Designing a minibinder for an ascorbate-specific EIIA component

The target is the EIIA component of the ascorbate-specific phosphotransferase system (PTS) from Mediterraneibacter. Its site combines nonpolar and charged helical surfaces with neighboring loops.

Target sequence: MLSEYLNEKTIRTNIAASDWKEAIQKAGQILVDEGIAENTYIEAMIENGEVNGGYFVLVPGVAVPHAKSEAGVNKVGMSLMTLKEPINFITSPNNPVKLVICLAATDNNTHIDALKLLADFLGDEDSVCQVMQAKERKEVINVLNQYN

Starting binder, 94 residues: SEEERRRYKREVLAEFNRLVQELKDAVERGESDERLLSIIRKMRKIVEGEVIDREILKHMLEKFEEMENNLDDKKIIRKGRRIVQALFNAALFQ

Modelled complex:
């Protein structure tokens, strides 16, 4: 269930970030603070963003940074961060980004399973828009409860 | 075997194309959103299948884009395209 990974501990709203690297650093720090991943995983997500960053922006306005589990994933987890102001990731037709969901998975199969949990949410334009406009974590949680 | 993988890919594409036609027909007949969603759920299961490679996902994405451009604007078809687009973008990283 999506609420197992995205809850009050892993959601932050209205966060300032000046560029996509800072956005990944801040969203990834949530994973580190919760013991889901190590600092080396944040570095790996940024490195992947430099090489493949356009593919992180999965739908308009939403980036889903991730990297290989070998870079420092301890357990399956997610973080969700809404940005105060939208920013651009490296070349993507889905820019600008207002919503960053970091994904940590212990292997490729759990990575795909985690994306399947997000898929119904990401496919719902209205729900994504509501989350992007949310100013408090409670608003985000209320929207995400529809996908349990 | 390589021959088994090629046969599997052809069967997956054939089934997806049948569902594309079924969805087009249902939209043109003005069938209910419930019916359209049931067809899209079947298409999603194909996309979520374990060994979906990049060429198959690209084909599926192209078909959704074609339907979205050529049929009356349906929120449900756009939802299906967004799901496939998200999975395709994520699969490029694999």
């Amino acid at each position: 269930m999506l609420s197992e990974y995205l809850n009050e501990k892993t959601i932050r709203t209205n966060i300032a970030a000046s560029d996509w690297k800072e956005a990944i650093q801040k969203a990834g720090q949530i994973l580190v603070d919760e013991g889901i991943a190590e600092n080396t995983y944040i570095e790996a997500m940024i490195e992947n963003g430099e090489v493949n960053g356009g593919y992180f922006v999965l739908v308009p306005g939403v980036a889903v940074p991730h990297a290989k589990s070998e870079a420092g994933v301890n357990k399956v987890g997610m973080s969700l961060m809404t940005l105060k102001e939208p920013i651009n990731f490296i070349t993507s037709p889905n820019n600008p980004v207002k919503l960053v969901i970091c994904l940590a998975a212990t292997d490729n199969n759990t990575h795909i399973d985690a994306l399947k949990l997000l898929a119904d949410f990401l496919g719902d334009e209205d729900s994504v828009c509501q989350v992007m406009q949310a100013k408090e974590r409670k608003e985000v949680i209320n929207v995400l409860n529809q996908y349990n | 075997s390589e021959e088994e993988r090629r046969r599997y890919k052809r069967e997956v594409l054939a089934e997806f194309n049948r569902l594309v036609q079924e969805l087009k027909d249902a939209v043109e007949r003005g069938e209910s959103d419930e019916r359209l969603l049931s067809i899209i759920r079947k298409m999603r299961k194909i996309v979520e299948g374990e060994v979906i490679d990049r060429e198959i996902l690209k084909h599926m994405l192209e078909k959704f884009e074609e339907m979205e451009n050529n049929l009356d604007d349906k929120k449900i078809i756009r939802k299906g395209r967004r799901i496939v687009q998200a999975l395709f973008n994520a699969a490029l990283f694999q």

Initially, the binder's fourth helix lies against target L58, L115, A119, G123 and E125, while its second helix meets target K116 and D120. Nothing here is measured; all structures and binding outcomes are computed. Each step modifies the running best and is compared with it.

Could you tell me whether E48->I/F93->M makes the starting design a weaker binder?

Prediction: Yes, a weaker binder is expected. Binder E48 originally hydrogen-bonds through its backbone to target K116, and binder F93 rests against target N48, N52, F56 and H66. Methionine may fit there less well than a flat ring, but the variant cannot be placed reliably, and either change could be responsible.

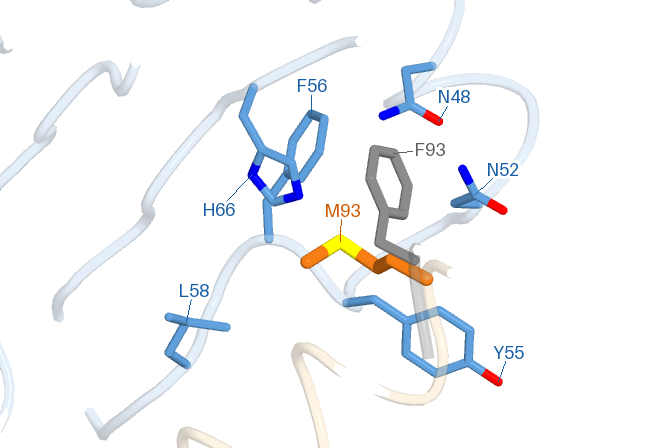
Binder F93->M beside target N52, F56 and H66, with the old side chain gray, the new one orange and target residues blue. The close-ups each come from a single predicted structure, whose polar contacts are dashed; the discussion ignores those that don't recur across predictions.

Might the E48->N/K79->R variant be expected to bind more poorly?

Prediction: No; it should bind far better. On the fourth helix, binder K79 touches target G123, whereas arginine also forms a salt bridge with target D124. Binder N48 only grazes target I112 and K116, and the backbone bond to the latter passes to binder V47. The added charge pair plausibly helps, though neither change is tested alone. Both carry forward.

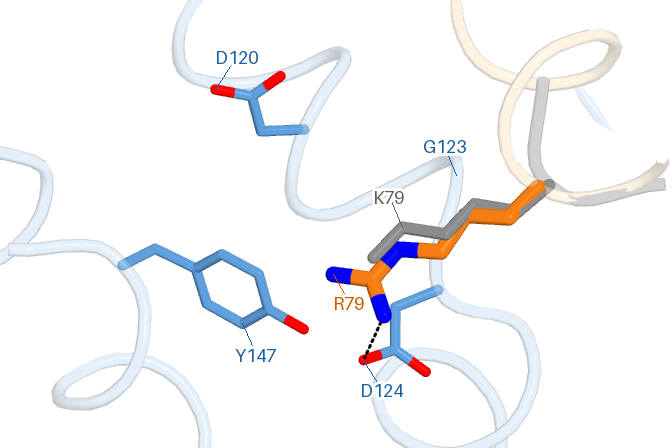
Binder K79->R near target D120, G123 and D124.

Would I83->V hurt how this binder sticks to the target?

Prediction: Yes, it's predicted to hurt. Binder I83, on the fourth helix, covers target A119 and D120, but valine reaches only A119. Packing of binder R44 on target K116 and binder A90 on target L58 also disappears, suggesting that isoleucine's extra carbon helps seat the binder.

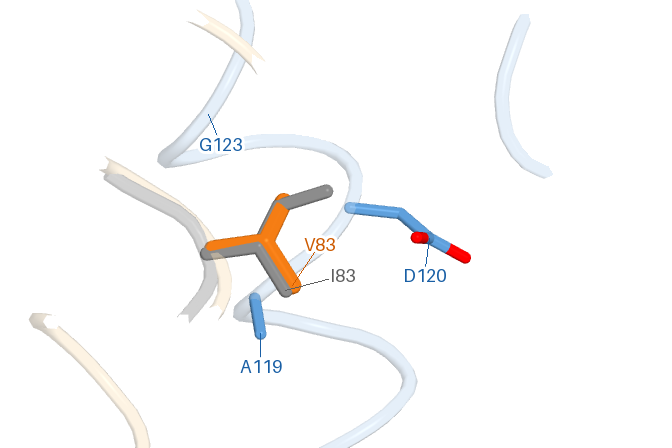
Binder I83->V near target A119, D120 and G123.

Is K45->E predicted to strengthen or weaken binding?

Prediction: It is predicted to strengthen it. Binder K45, on the second helix, brushes target K116, placing like charges together. Glutamate turns that likely repulsion into a salt bridge, and binder R41 gains another with target D120. The change joins the running best.

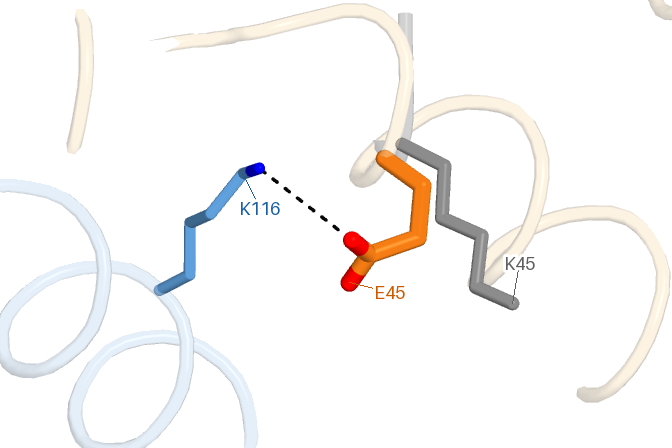
Binder K45->E beside target K116.

I'm deciding whether to order R79->H/I83->R. Does it bind better or worse than the running best?

Prediction: Worse; modelled binding drops. Binder H79 hydrogen-bonds to the backbone of target D120 but gives up the salt bridge to target D124. Binder R83 pairs with target D120, where isoleucine simply packs, while binder R41 and E45 lose their bridges. The new polar contacts apparently fail to repay these losses.

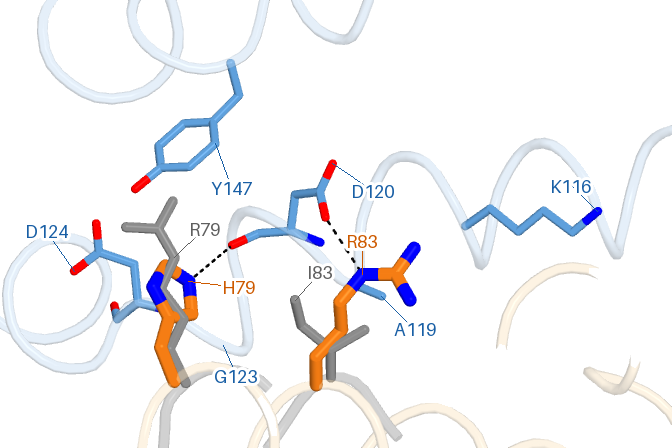
Binder R79->H/I83->R near target A119, D120 and D124.

What's the binding verdict on E50->G/R82->K?

Prediction: Unfavorable, with much weaker binding expected. Binder E50, in a loop, only skims target N108 and N109. Binder R82, on the fourth helix, bonds to the backbone of target L122 and G123 and pairs with target E125. Lysine keeps the charge but probably cannot reproduce that network. With no dependable pose for the variant, added loop flexibility from glycine remains another possible cause.

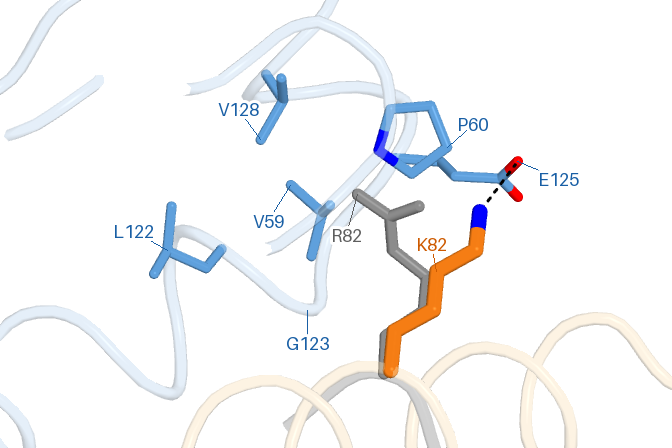
Binder R82->K near target L122, G123 and E125.

I was wondering whether A86->G/F93->E makes this a weaker binder.

Prediction: Yes, a far weaker one is predicted, with no reliable placement. Binder A86 lightly touches target L58, V59, A119 and L122, and binder F93 lies against target N52 and Y55. Glycine may loosen the fourth helix, while glutamate replaces an aromatic packing surface with a charge that is costly to bury.

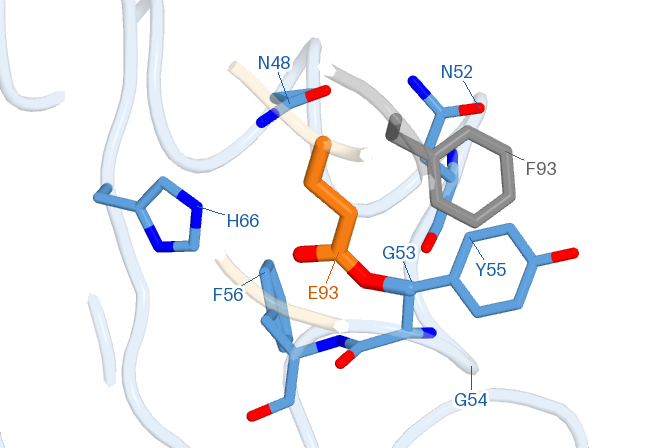
Binder F93->E near target N52, Y55 and H66.

Might R78->M/L92->F be expected to bind more poorly?

Prediction: Yes, much poorer binding is expected. Toward opposite ends of the fourth helix, binder R78 forms a salt bridge with target E125 and binder L92 leans on target Y55. Neither replacement keeps a consistent contact, and binder R82 and N89 lose bonds to the backbone of target G123 and L58, respectively. Lost charge, an ill-fitting ring or both may be responsible.

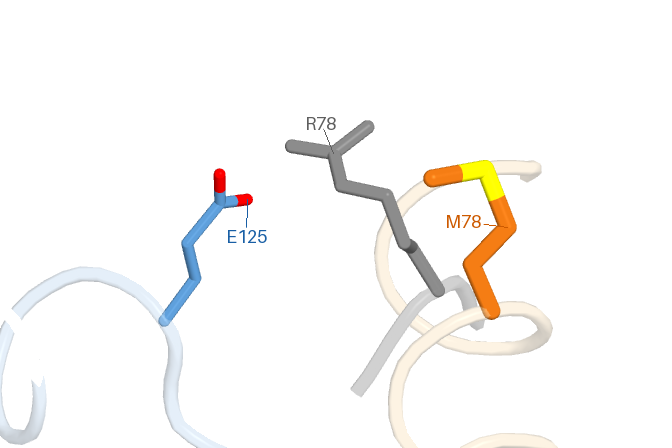
Binder R78->M beside target E125.

Would R79->K/N89->Q hurt how the binder sticks?

Prediction: Yes, it's expected to hurt. Returning binder position 79 to lysine removes the bridge to target D124. At binder position 89, also on the fourth helix, the longer glutamine bonds to the backbone of target Y55 instead of L58. Both variants replacing R79 lose its bridge and fare worse, which suggests arginine suits this pose, though each carries a second change.

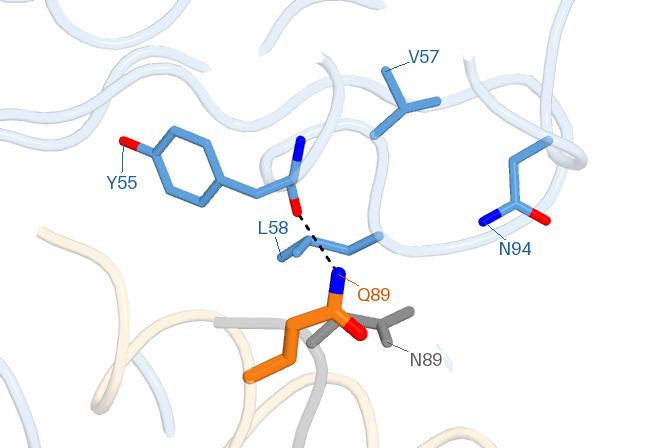
Binder N89->Q near target Y55, V57 and L58.

Is H59->Y/Q85->E predicted to strengthen or weaken binding?

Prediction: It is predicted to strengthen it greatly. Binder H59, on the third helix, has no lasting target contact, whereas tyrosine lies against target K116 and D120 and hydrogen-bonds to the aspartate. Binder Q85, on the fourth helix, only brushes target L58, whereas glutamate meets target V59 and hydrogen-bonds to target N94.

The binder also repositions. Its D53 and I56 reach target I112, and D53 bonds to target N108, while binder R41 and R44 lose their bridges to target D120. The third helix seems to take over from the second, although the two changes' contributions cannot be separated. Both carry forward.

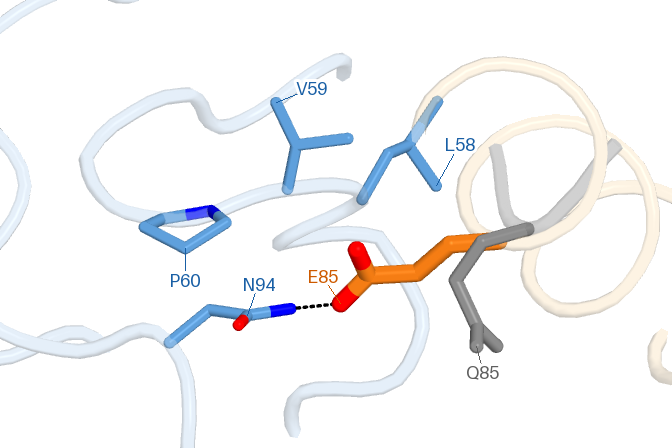
Binder Q85->E near target L58, V59 and N94.

Suppose I order Y59->V/A90->P. Does it bind better or worse than the running best?

Prediction: Far worse; computed binding drops sharply, and no trustworthy pose emerges. Valine lacks the reach and hydroxyl that binder Y59 offers target D120. Binder A90 nestles against target L58 and L115, where proline would probably distort the fourth helix.

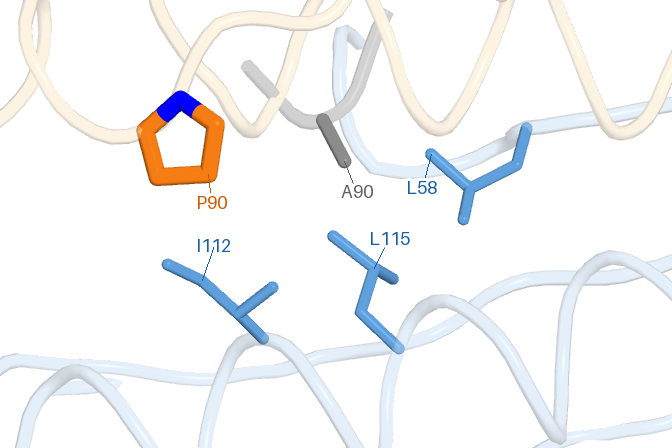
Binder A90->P, laid onto the earlier design's pose, near target L58, I112 and L115.

What's the verdict on Y59->F/L87->V?

Prediction: Unfavorable, with far weaker modelled binding. Binder F59 lacks the hydroxyl that bonds to target D120 and no longer holds a target contact. On the fourth helix, binder L87 touches target L115 and A119, while valine touches L115 and K116. The binder shifts, regaining second-helix salt bridges but losing its D53 and I56 contacts with target I112. The hydroxyl may help hold the newer pose, though the shorter valine could also matter.

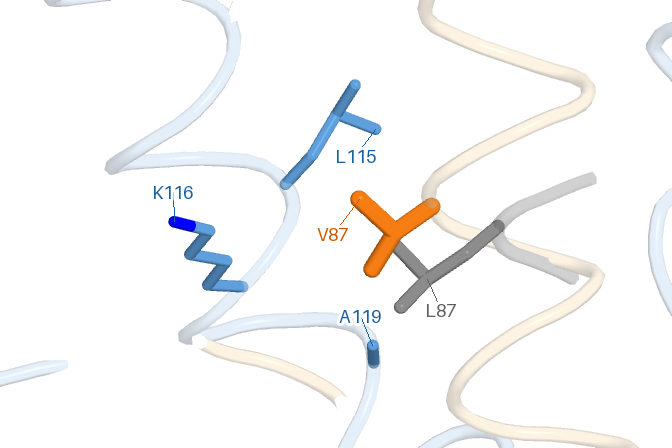
Binder L87->V near target L115, K116 and A119.

Could you tell me if E85->T/A90->M makes this a weaker binder?

Prediction: Yes, it is expected to be much weaker. Binder T85 loses glutamate's contacts with target V59 and N94 and merely grazes target L58. Binder M90 reaches beyond alanine to target L103, L118 and A119, but the pose moves and binder D53 and I56 leave target I112. Reaching more nonpolar residues evidently does not guarantee a better overall fit.

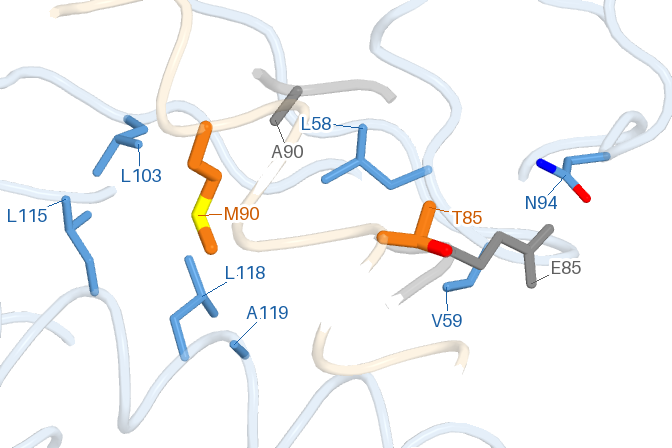
Binder E85->T/A90->M near target V59, N94, L103 and L115.

Might E55->Q/L87->F be expected to bind more poorly?

Prediction: Yes, far poorer binding is expected. Binder E55, on the third helix, forms a salt bridge with target K116 that neutral glutamine cannot keep. Binder F87 retains leucine's partners and adds target K116, but the binder shifts and again loses its hold on target N108 and I112. Either lost charge or added bulk could explain this.

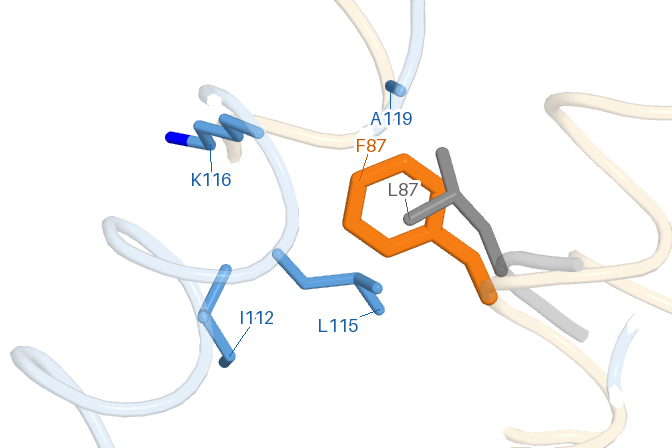
Binder L87->F near target L115, K116 and A119.

Would D53->A/R82->M hurt how the binder sticks?

Prediction: Yes, it's predicted to hurt badly, leaving the pose uncertain. Alanine cannot make the hydrogen bond from binder loop residue D53 to target N108, nor can methionine replace the one from binder R82 to the backbone of target L122. Removing polar anchors from separate parts of the interface is a plausible cause.

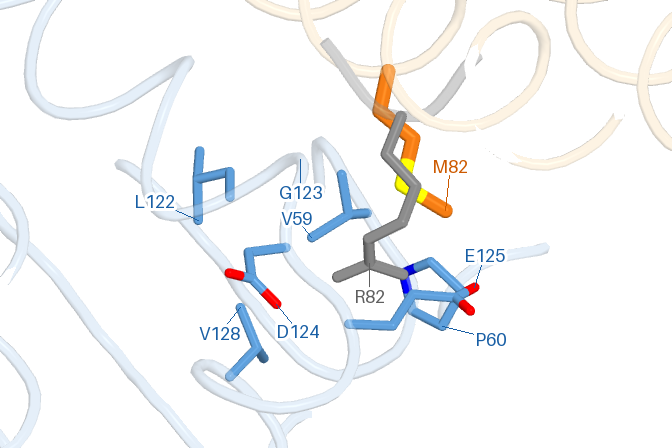
Binder R82->M near target L122, G123 and E125.

The best design overall carries K45->E/E48->N/H59->Y/K79->R/Q85->E. It is predicted to bind far better than the start, with a confidently modelled interface.

Final sequence: SEEERRRYKREVLAEFNRLVQELKDAVERGESDERLLSIIRKMREIVNGEVIDREILKYMLEKFEEMENNLDDKKIIRRGRRIVEALFNAALFQ

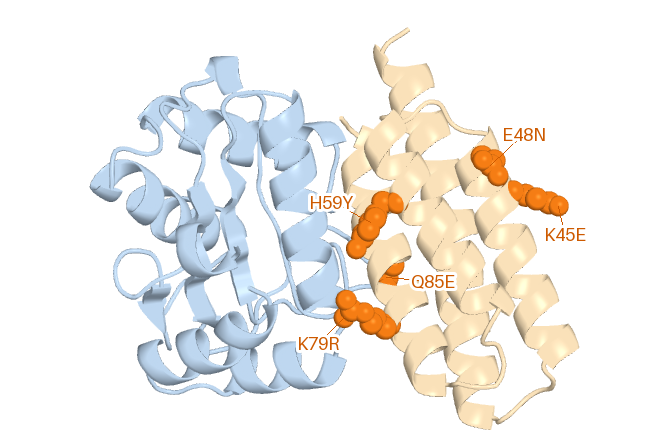
The final complex, with the target pale blue, the binder pale orange and side chains that differ from the start as orange spheres.

The predictions favor a binder whose fourth helix presents a closely fitted nonpolar face to target L58, L115 and A119, using medium-sized I83 and L87 and small A86 and A90. Around it, they favor binder arginines at 79 and 82 to bond to the target backbone, glutamate at 85 for target N94, asparagine at 89 against target L58, and an aromatic ring at 93 beside target N52 and Y55.

They also favor an engaged third helix and adjoining loop: binder Y59 donating a hydrogen bond to target D120, acidic E55 facing target K116, nonpolar I56 against target I112, and D53 accepting a hydrogen bond from target N108. Binder E45 helps in the earlier pose but lies outside the final interface.

The predictions argue against glycine or proline in the fourth helix, resizing its packing residues, placing a positive charge at binder position 45, and removing polar anchors. Only I83->V and K45->E are tested alone, so the other preferences are inferences from paired changes and modelled contacts.